A minibinder for the helical face of Desulfofervidus auxilii DNA polymerase subunit beta

The binder covers a helical surface of DNA polymerase subunit beta from Desulfofervidus auxilii, where aromatic and aliphatic side chains lie among polar and charged ones. The structures and binding outcomes described here are all predictions, with no experimental measurements behind them.

Target sequence: MKKLSKKEKEKIRLYFERQPEVIVVYLFGSQCQKEIKTPNDVDLAILLKEEISLRKLLQFRAELKRIIGISNLDIVVLNNAPPLLKYEIISSGEVILVKDDNIQFKFESQSYLHFFDTHYLRKVQDNYLLSDDS

Starting binder, 65 residues: PPEEKLEELAEFLYDVAERGPGEIDEEVLERLESFAEYFEERGGEGVPEPLYQLLERMIRYARRR

Here is the predicted structure of the unmutated complex.
């Protein structure tokens, strides 16, 4: 498939603008990789204010597939995503929609720091203190 | 020493992130910019990528407000 046009990105933005549960939307994956000219799919990540049901998530996906006329669209919920995935999305993805700059700021800051803490060795005392208790 | 400066950066970024965006006033922005200038003078080497990216994003966020 070709990369999404500005018009297609605007359709995605407007769709989520009308969804009160959704606060931030990112485009990520092959759509955002400069070296890839013919991406395989559309990968969206959403940050939610409140939990949604699986049924609602599937409804988002189905409706967007119809609106932009594509079959390969996936939606990832960021709220409980693994640290590496959050880091990859915020560092190399494209922001489609932000309804609350403060929520975006806190989410991104915490995601960078969480990834740093889990993937770069810090000089923080940890479970080795448990061995001293014996 | 570079290691001590990285620890100082990480602690500062963690503090700003925990307090929230309302805590990014002119004084905090100046300090963020001071860190960025320090590391740019050294070519950015030795700075863990997530810390450097976060530093730059906080600066951009503060400047847009």
């Amino acid at each position: 498939m070709k990369k999404l046009s500005k018009k297609e990105k605007e359709k995605i933005r407007l769709y989520f603008e009308r969804q009160p549960e959704v606060i931030v939307v990112y485009l990520f994956g092959s759509q955002c990789q400069k070296e890839i000219k013919t991406p395989n799919d559309v990968d969206l990540a959403i940050l939610l204010k409140e939990e949604i049901s699986l049924r609602k998530l599937l409804q988002f996906r189905a409706e967007l597939k119809r609106i932009i006329g594509i079959s390969n669209l996936d939606i990832v919920v960021l709220n409980n995503a693994p640290p590496l995935l959050k880091y990859e999305i915020i560092s190399s993805g494209e922001v489609i929609l932000v309804k609350d700059d403060n929520i975006q700021f806190k989410f991104e800051s915490q995601s960078y720091l969480h990834f740093f803490d889990t993937h770069y060795l810090r000089k923080v005392q940890d479970n080795y203190l448990l061995s001293d208790d014996s | 020493p570079p290691e001590e400066k990285l620890e100082e950066l990480a602690e500062f970024l963690y503090d700003v992130a925990e307090r929230g965006p309302g805590e990014i006033d002119e004084e905090v922005l100046e300090r963020l910019e001071s860190f960025a200038e320090y590391f740019e003078e050294r070519g950015g080497e030795g700075v863990p990528e997530p810390l450097y990216q976060l530093l730059e994003r906080m600066i951009r966020y503060a400047r847009r407000r």

Binder helix 3 runs along this surface, setting P50, L51, Q53, L54, R57, M58 and Y61 against a stretch that includes target F105, E108, Y112, L113 and F116. Binder helix 1 contributes Y14, and the loops supply P21, I24 and P48. Each design makes substitutions in the incumbent, the best binder so far, and is compared with it.

In the first design, L13→D is expected to weaken binding severely. Binder L13, in helix 1, only grazes target L113, yet with aspartate there the complex has no reliable pose. So small a contact hardly explains the loss. Aspartate forms helices poorly and holds its charge close to the backbone, so it may disturb the binder itself.

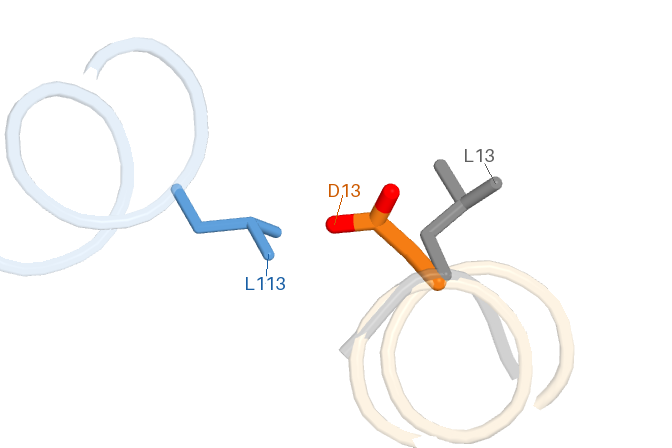
L13→D near target L113, with the variant laid onto the earlier pose; the old side chain is gray, the new one orange and target residues blue. Only one of the repeated predictions is pictured each time, with dashes for its possible hydrogen bonds; a bond that most other predictions lack is treated as absent in the text.

Applied together, L13→E, P21→A and Y61→H are predicted to be roughly neutral for binding. Binder E13 rests against target L113, and A21 keeps the loop's contacts with N102 and F105. H61 still meets F105 but lacks the tyrosine's hydrogen bond to N102. Position 13 can thus carry a charge in this combination, perhaps because glutamate is longer than aspartate and better suited to a helix. The starting binder remains the incumbent.

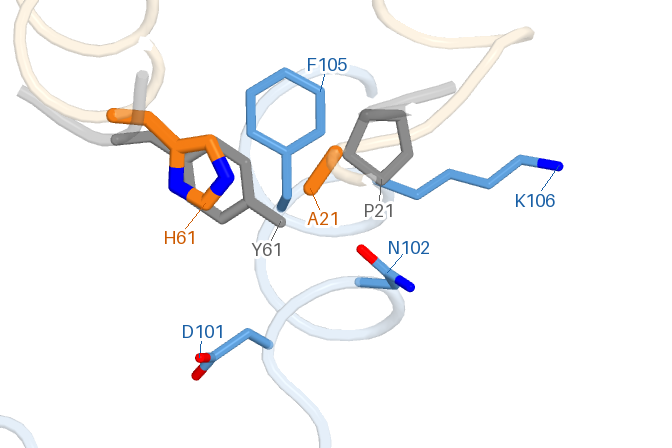
P21→A and Y61→H beside target D101, N102, F105 and K106.

The L54→Y mutant should bind far less avidly than the incumbent. Binder L54 sits in the middle of the interface, fitted against target S109, Y112 and L113, and no dependable pose emerges with tyrosine. The site probably suits a compact hydrophobic side chain and lacks room for a rigid ring.

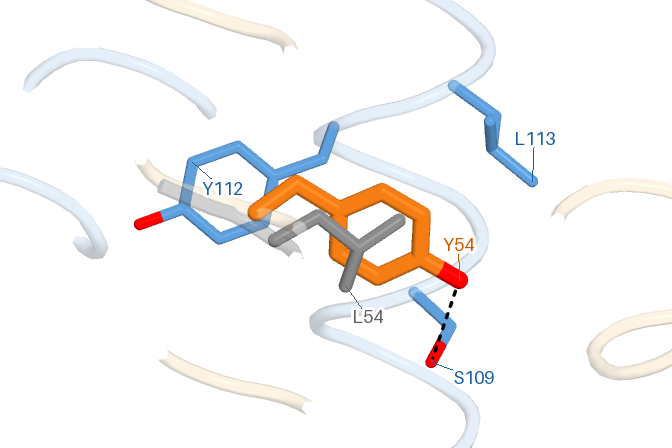
L54→Y among target S109, Y112 and L113.

Combining E3→D, E49→I and L51→T is expected to weaken binding greatly. Binder E3 has no lasting target contact, E49 brushes Y87 and Y120, and L51 leans on F116. The variant has no convincing placement. Trading leucine for a smaller, polar threonine beside an aromatic ring is a plausible cause, but the substitutions cannot be judged separately.

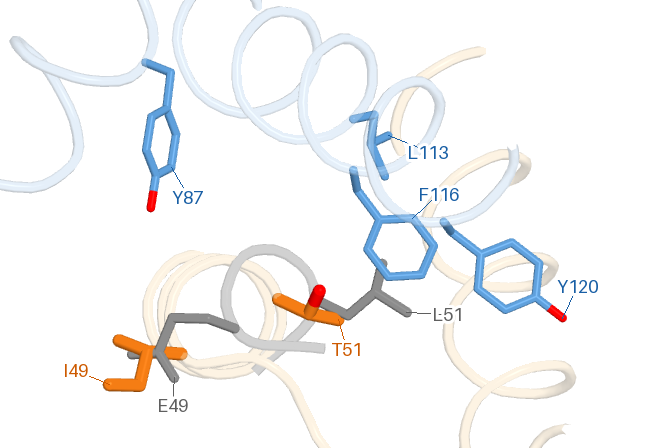
L51→T and E49→I with target Y87, L113, F116 and Y120.

On its own, I24→T is predicted to be highly detrimental to binding. Binder I24 reaches from a loop to target F105, and with threonine the model cannot position the binder reliably. Threonine keeps the branched shape but is smaller and carries a hydroxyl, which suggests that this spot needs nonpolar bulk.

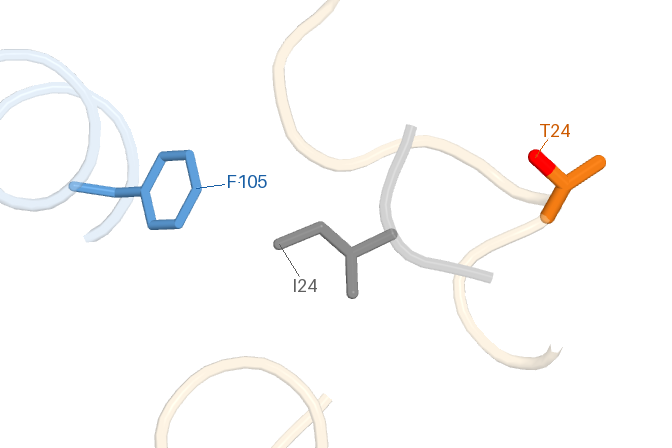
I24→T beside target F105, with the variant laid onto the earlier pose.

The I24→Y mutant should bind less avidly than the incumbent, though the drop is smaller than with threonine. Binder Y24 still lies against target F105. Its ring presumably supplies the nonpolar surface, but in a shape that fits less well than isoleucine.

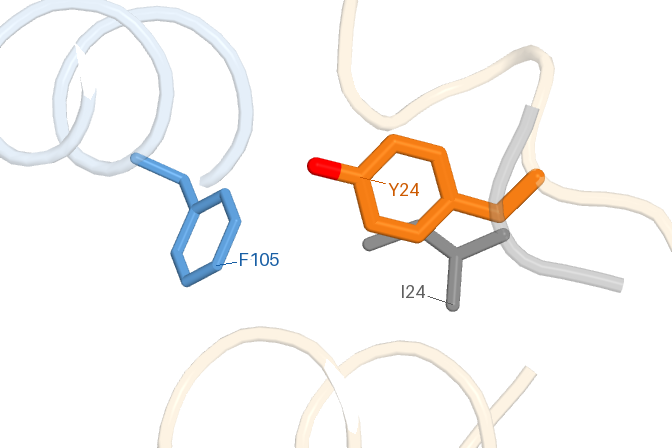
I24→Y beside target F105.

Together, P21→I and Y61→V are expected to improve binding. Binder I21 keeps the contacts with target N102 and F105 and adds a backbone hydrogen bond with N102. Unlike proline, isoleucine has a backbone NH to donate, which may help. V61, in helix 3, gives up the tyrosine's contacts with both residues, while binder P50 gains one with target Y112. The loop is the likelier source of the gain, although neither substitution is tested alone. This design becomes the incumbent.

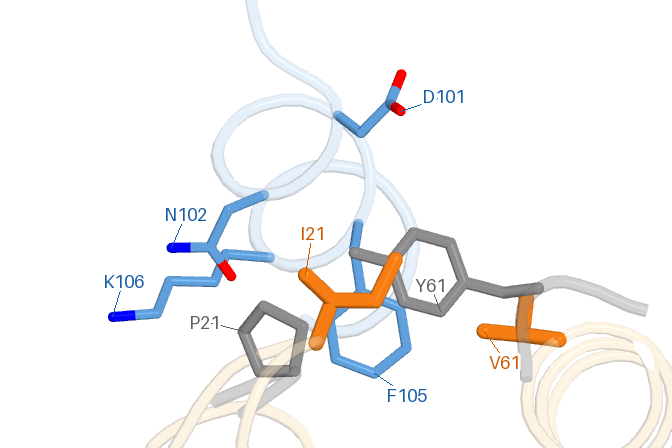
P21→I and Y61→V beside target D101, N102, F105 and K106.

Applied to the new incumbent, E11→A, Y14→R and E56→Q are predicted to be strongly detrimental to binding. In the incumbent, binder Y14 lies against target L113 and D117 and hydrogen-bonds to D117, whereas R14 keeps only L113. The binder shifts, bringing its V16 and A17 onto target S109, while I24 leaves F105 and P48 leaves F116. Positions 11 and 56 make no sustained target contact before or after, so the contacts do not reveal which substitution drives the move.

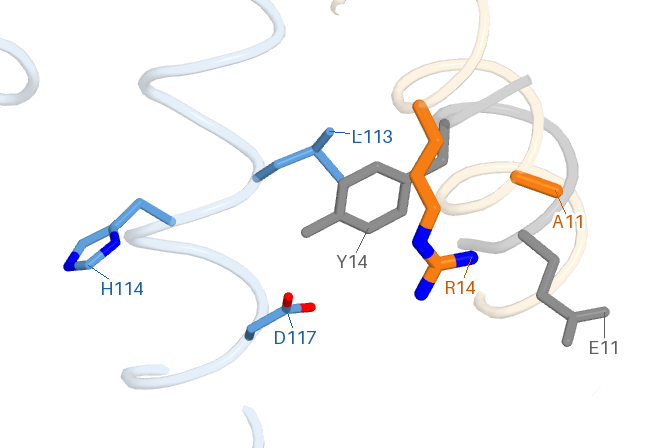
Y14→R and E11→A near target L113, H114 and D117.

The mutant carrying P48→S, L51→G and M58→Y should bind far less avidly than the incumbent. Binder P48 and L51 both cover target F116, M58 meets F105, and the variant finds no credible pose. Serine and glycine strip away nonpolar surface, glycine can loosen helix 3, and tyrosine may crowd F105. Any of these could contribute.

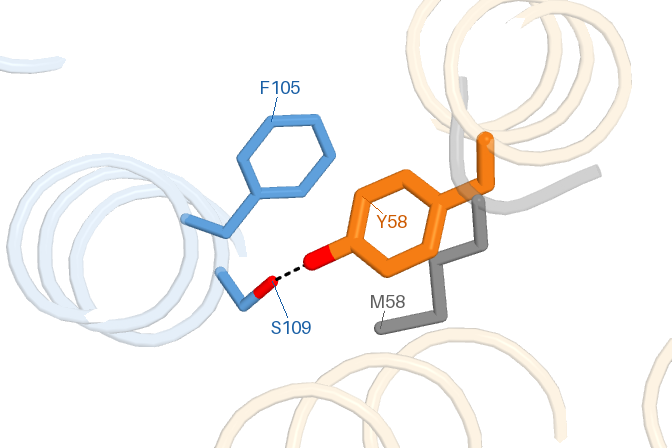
M58→Y near target F105 and S109.

Making Y14→W, P50→V and M58→V is expected to weaken binding sharply. Binder P50 nests among target Y87, Y112, F115 and F116, Y14 engages L113 and D117, and M58 touches F105. Again the pose is left uncertain. Proline stacks well against aromatic rings, valine lacks methionine's reach, and tryptophan cannot offer the tyrosine's hydroxyl, so each substitution is a reasonable suspect.

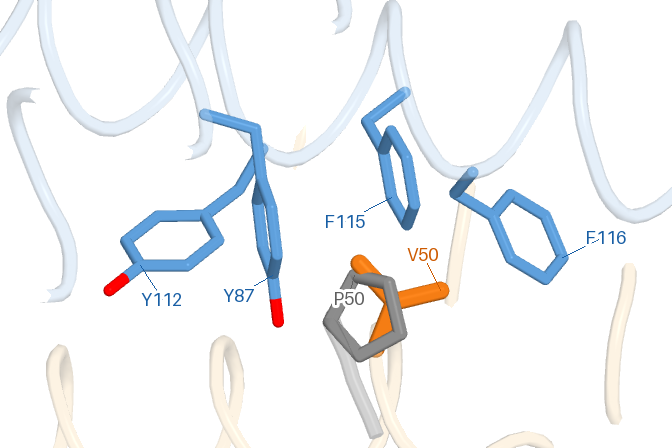
P50→V among target Y87, Y112, F115 and F116.

As a set, Y14→R, G46→R and V47→I are predicted to be beneficial for binding. Binder R14 stays against target L113 and now forms a salt bridge with D117, although binder Q53 loses its hydrogen bond to Y87. Arginine suits such a site, with a nonpolar stem for the leucine and a positive tip for the aspartate. Loop positions 46 and 47 stay clear of lasting contact but could help indirectly. R14 evidently does not by itself condemn a design, and all three substitutions are carried forward.

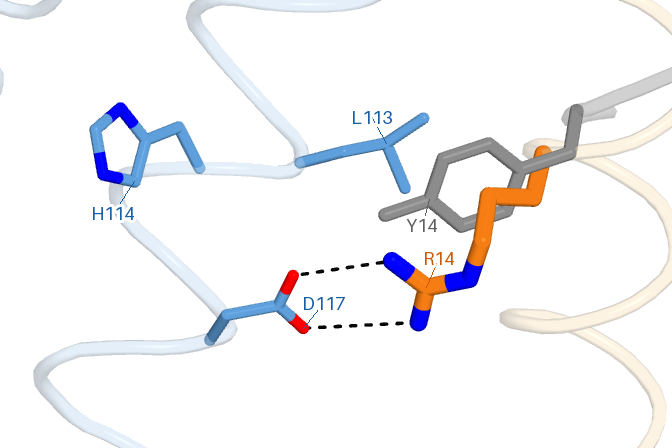
Y14→R near target L113, H114 and D117.

The mutant with R14→Y and I21→P, both reversions, should bind less avidly than the incumbent. The salt bridge to target D117 gives way to a hydrogen bond, and the loop loses its backbone bond with N102 and its contact with D101. Binder R57 also lets go of the I90 backbone. Hydrogen bonds from binder E18 to Q110 and Q53 to Y87 apparently do not compensate. Since R46 and I47 remain, the result supports R14 and I21 as a pair.

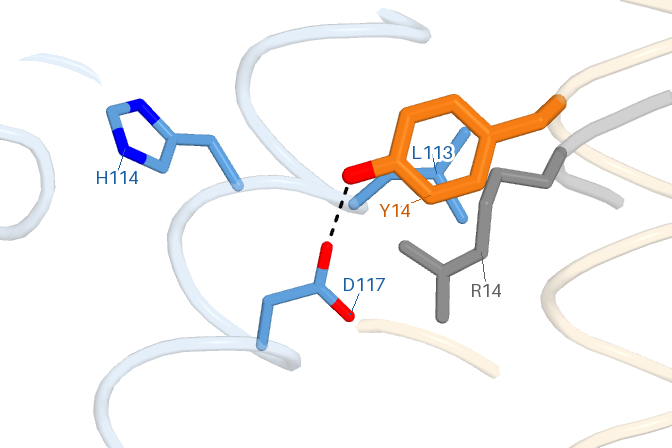
R14→Y near target L113, H114 and D117.

Pairing E7→I with R19→V is expected to weaken binding markedly. These helix 1 residues start at the fringe, E7 skimming target L121 and R19 skimming K106. Afterwards I7 only brushes L113 and F116, and V19 has no persistent partner. The binder moves, putting its A10 and E11 against L113 but breaking the R14 salt bridge and pulling I24 off F105. Added hydrophobicity at the rim may favor a poorer arrangement.

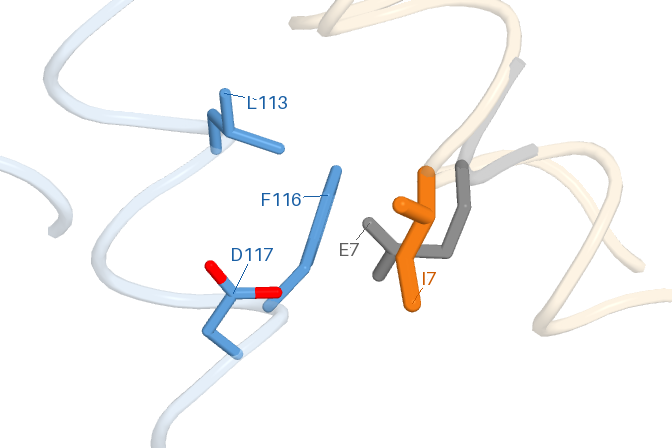
E7→I near target L113, F116 and D117, with the old binder laid onto the new pose.

Applied to the incumbent, L54→R is predicted to be very detrimental to binding. Binder R54 keeps target Y112 and makes a salt bridge with E108, but abandons S109 and L113. In the shifted pose, binder R57 loses its own bridge to E108 and its hydrogen bonds to Y112 and the I90 backbone. The new arginine seems to displace a well-placed one. Like tyrosine, it is probably too large and polar for the leucine's site.

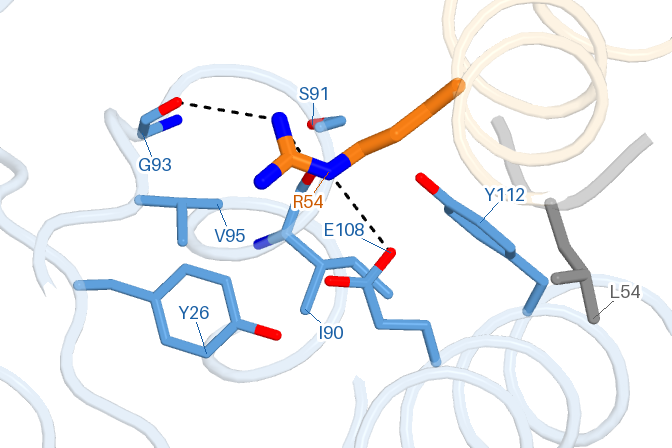
L54→R with target residues including I90, S91, E108 and Y112, with the old binder laid onto the new pose.

The mutant combining R14→Y, I21→P and I24→L should bind less avidly than the incumbent. The salt bridge to target D117 and the backbone bond with N102 disappear again, while binder L24 stays on F105. The two reversions gave a similar predicted setback by themselves, so leucine shows no clear benefit or further cost.

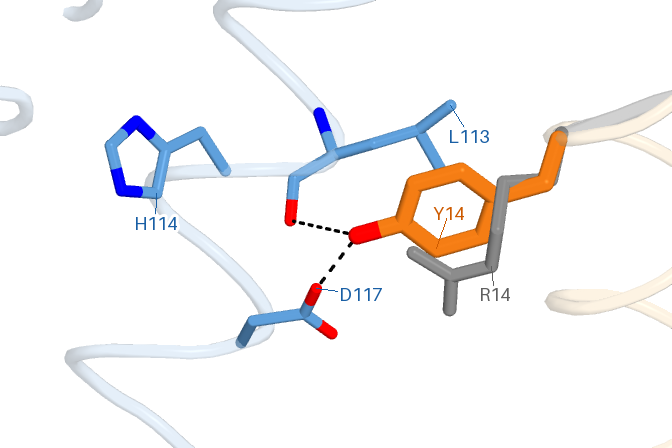
R14→Y near target L113, H114 and D117.

The single substitution A10→I is expected to improve binding. Binder A10, in helix 1, scarcely reaches target L113 and F116, whereas I10 settles against F116. Binder V16 also gains contact with F105. The larger nonpolar side chain probably fills a gap beside the ring that P48, P50 and L51 already surround. This design becomes the incumbent.

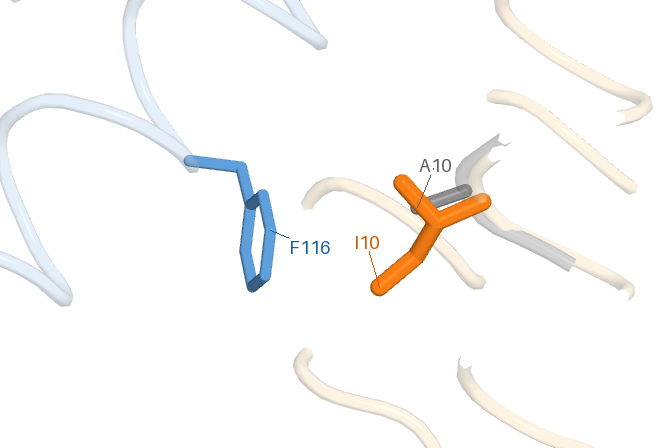
A10→I beside target F116.

Applied to this binder, E3→A is predicted to be about neutral for binding. Binder E3, near the start of helix 1, has no regular partner, while A3 touches target Y128. This small peripheral contact seems to add little, and the substitution is not kept.

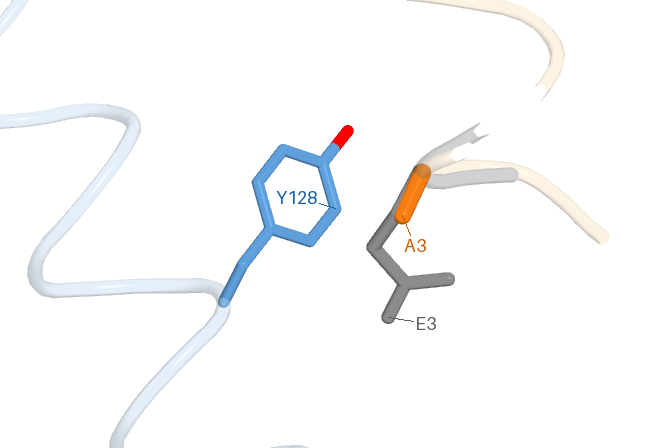
E3→A beside target Y128, with the old binder laid onto the new pose.

The best design overall carries A10→I, Y14→R, P21→I, G46→R, V47→I and Y61→V. It has a confidently modelled interface and is predicted to bind far better than the starting binder.

Final sequence: PPEEKLEELIEFLRDVAERGIGEIDEEVLERLESFAEYFEERGGERIPEPLYQLLERMIRVARRR

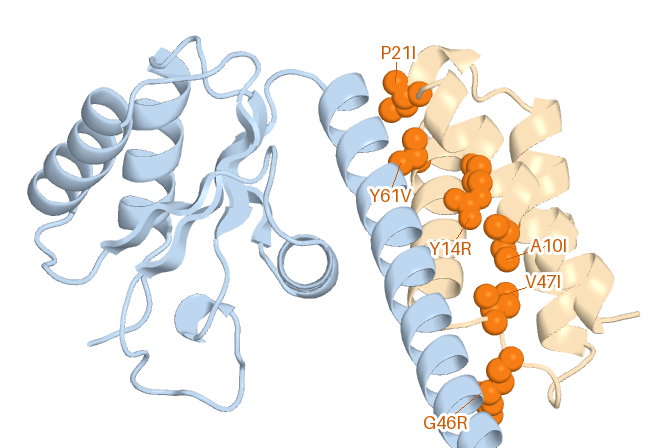
The final complex, with the target pale blue, the binder pale orange and side chains that differ from the start as orange spheres.

The predictions favor a binder that covers this target's exposed rings with well-fitted nonpolar side chains. Binder I10, P48, P50 and L51 gather around target F116, while V16, I21, I24 and M58 meet F105. Position 54 wants a compact hydrophobic residue such as leucine against S109, Y112 and L113. Position 24 does best with an aliphatic one, isoleucine or possibly leucine, and position 10 prefers isoleucine to alanine. Support for positions 48, 50, 51 and 58 is less direct, since they change only alongside others.

Around that core, the favored polar contacts are binder R57 with target E108, Y112 and the I90 backbone, R14 with D117, and the backbone bond between I21 and N102. The models argue against tyrosine or arginine at 54, threonine or tyrosine at 24, aspartate at 13, and making rim positions 7 and 19 hydrophobic together. A new contact is a poor trade if the binder has to shift and give up the ones it already holds.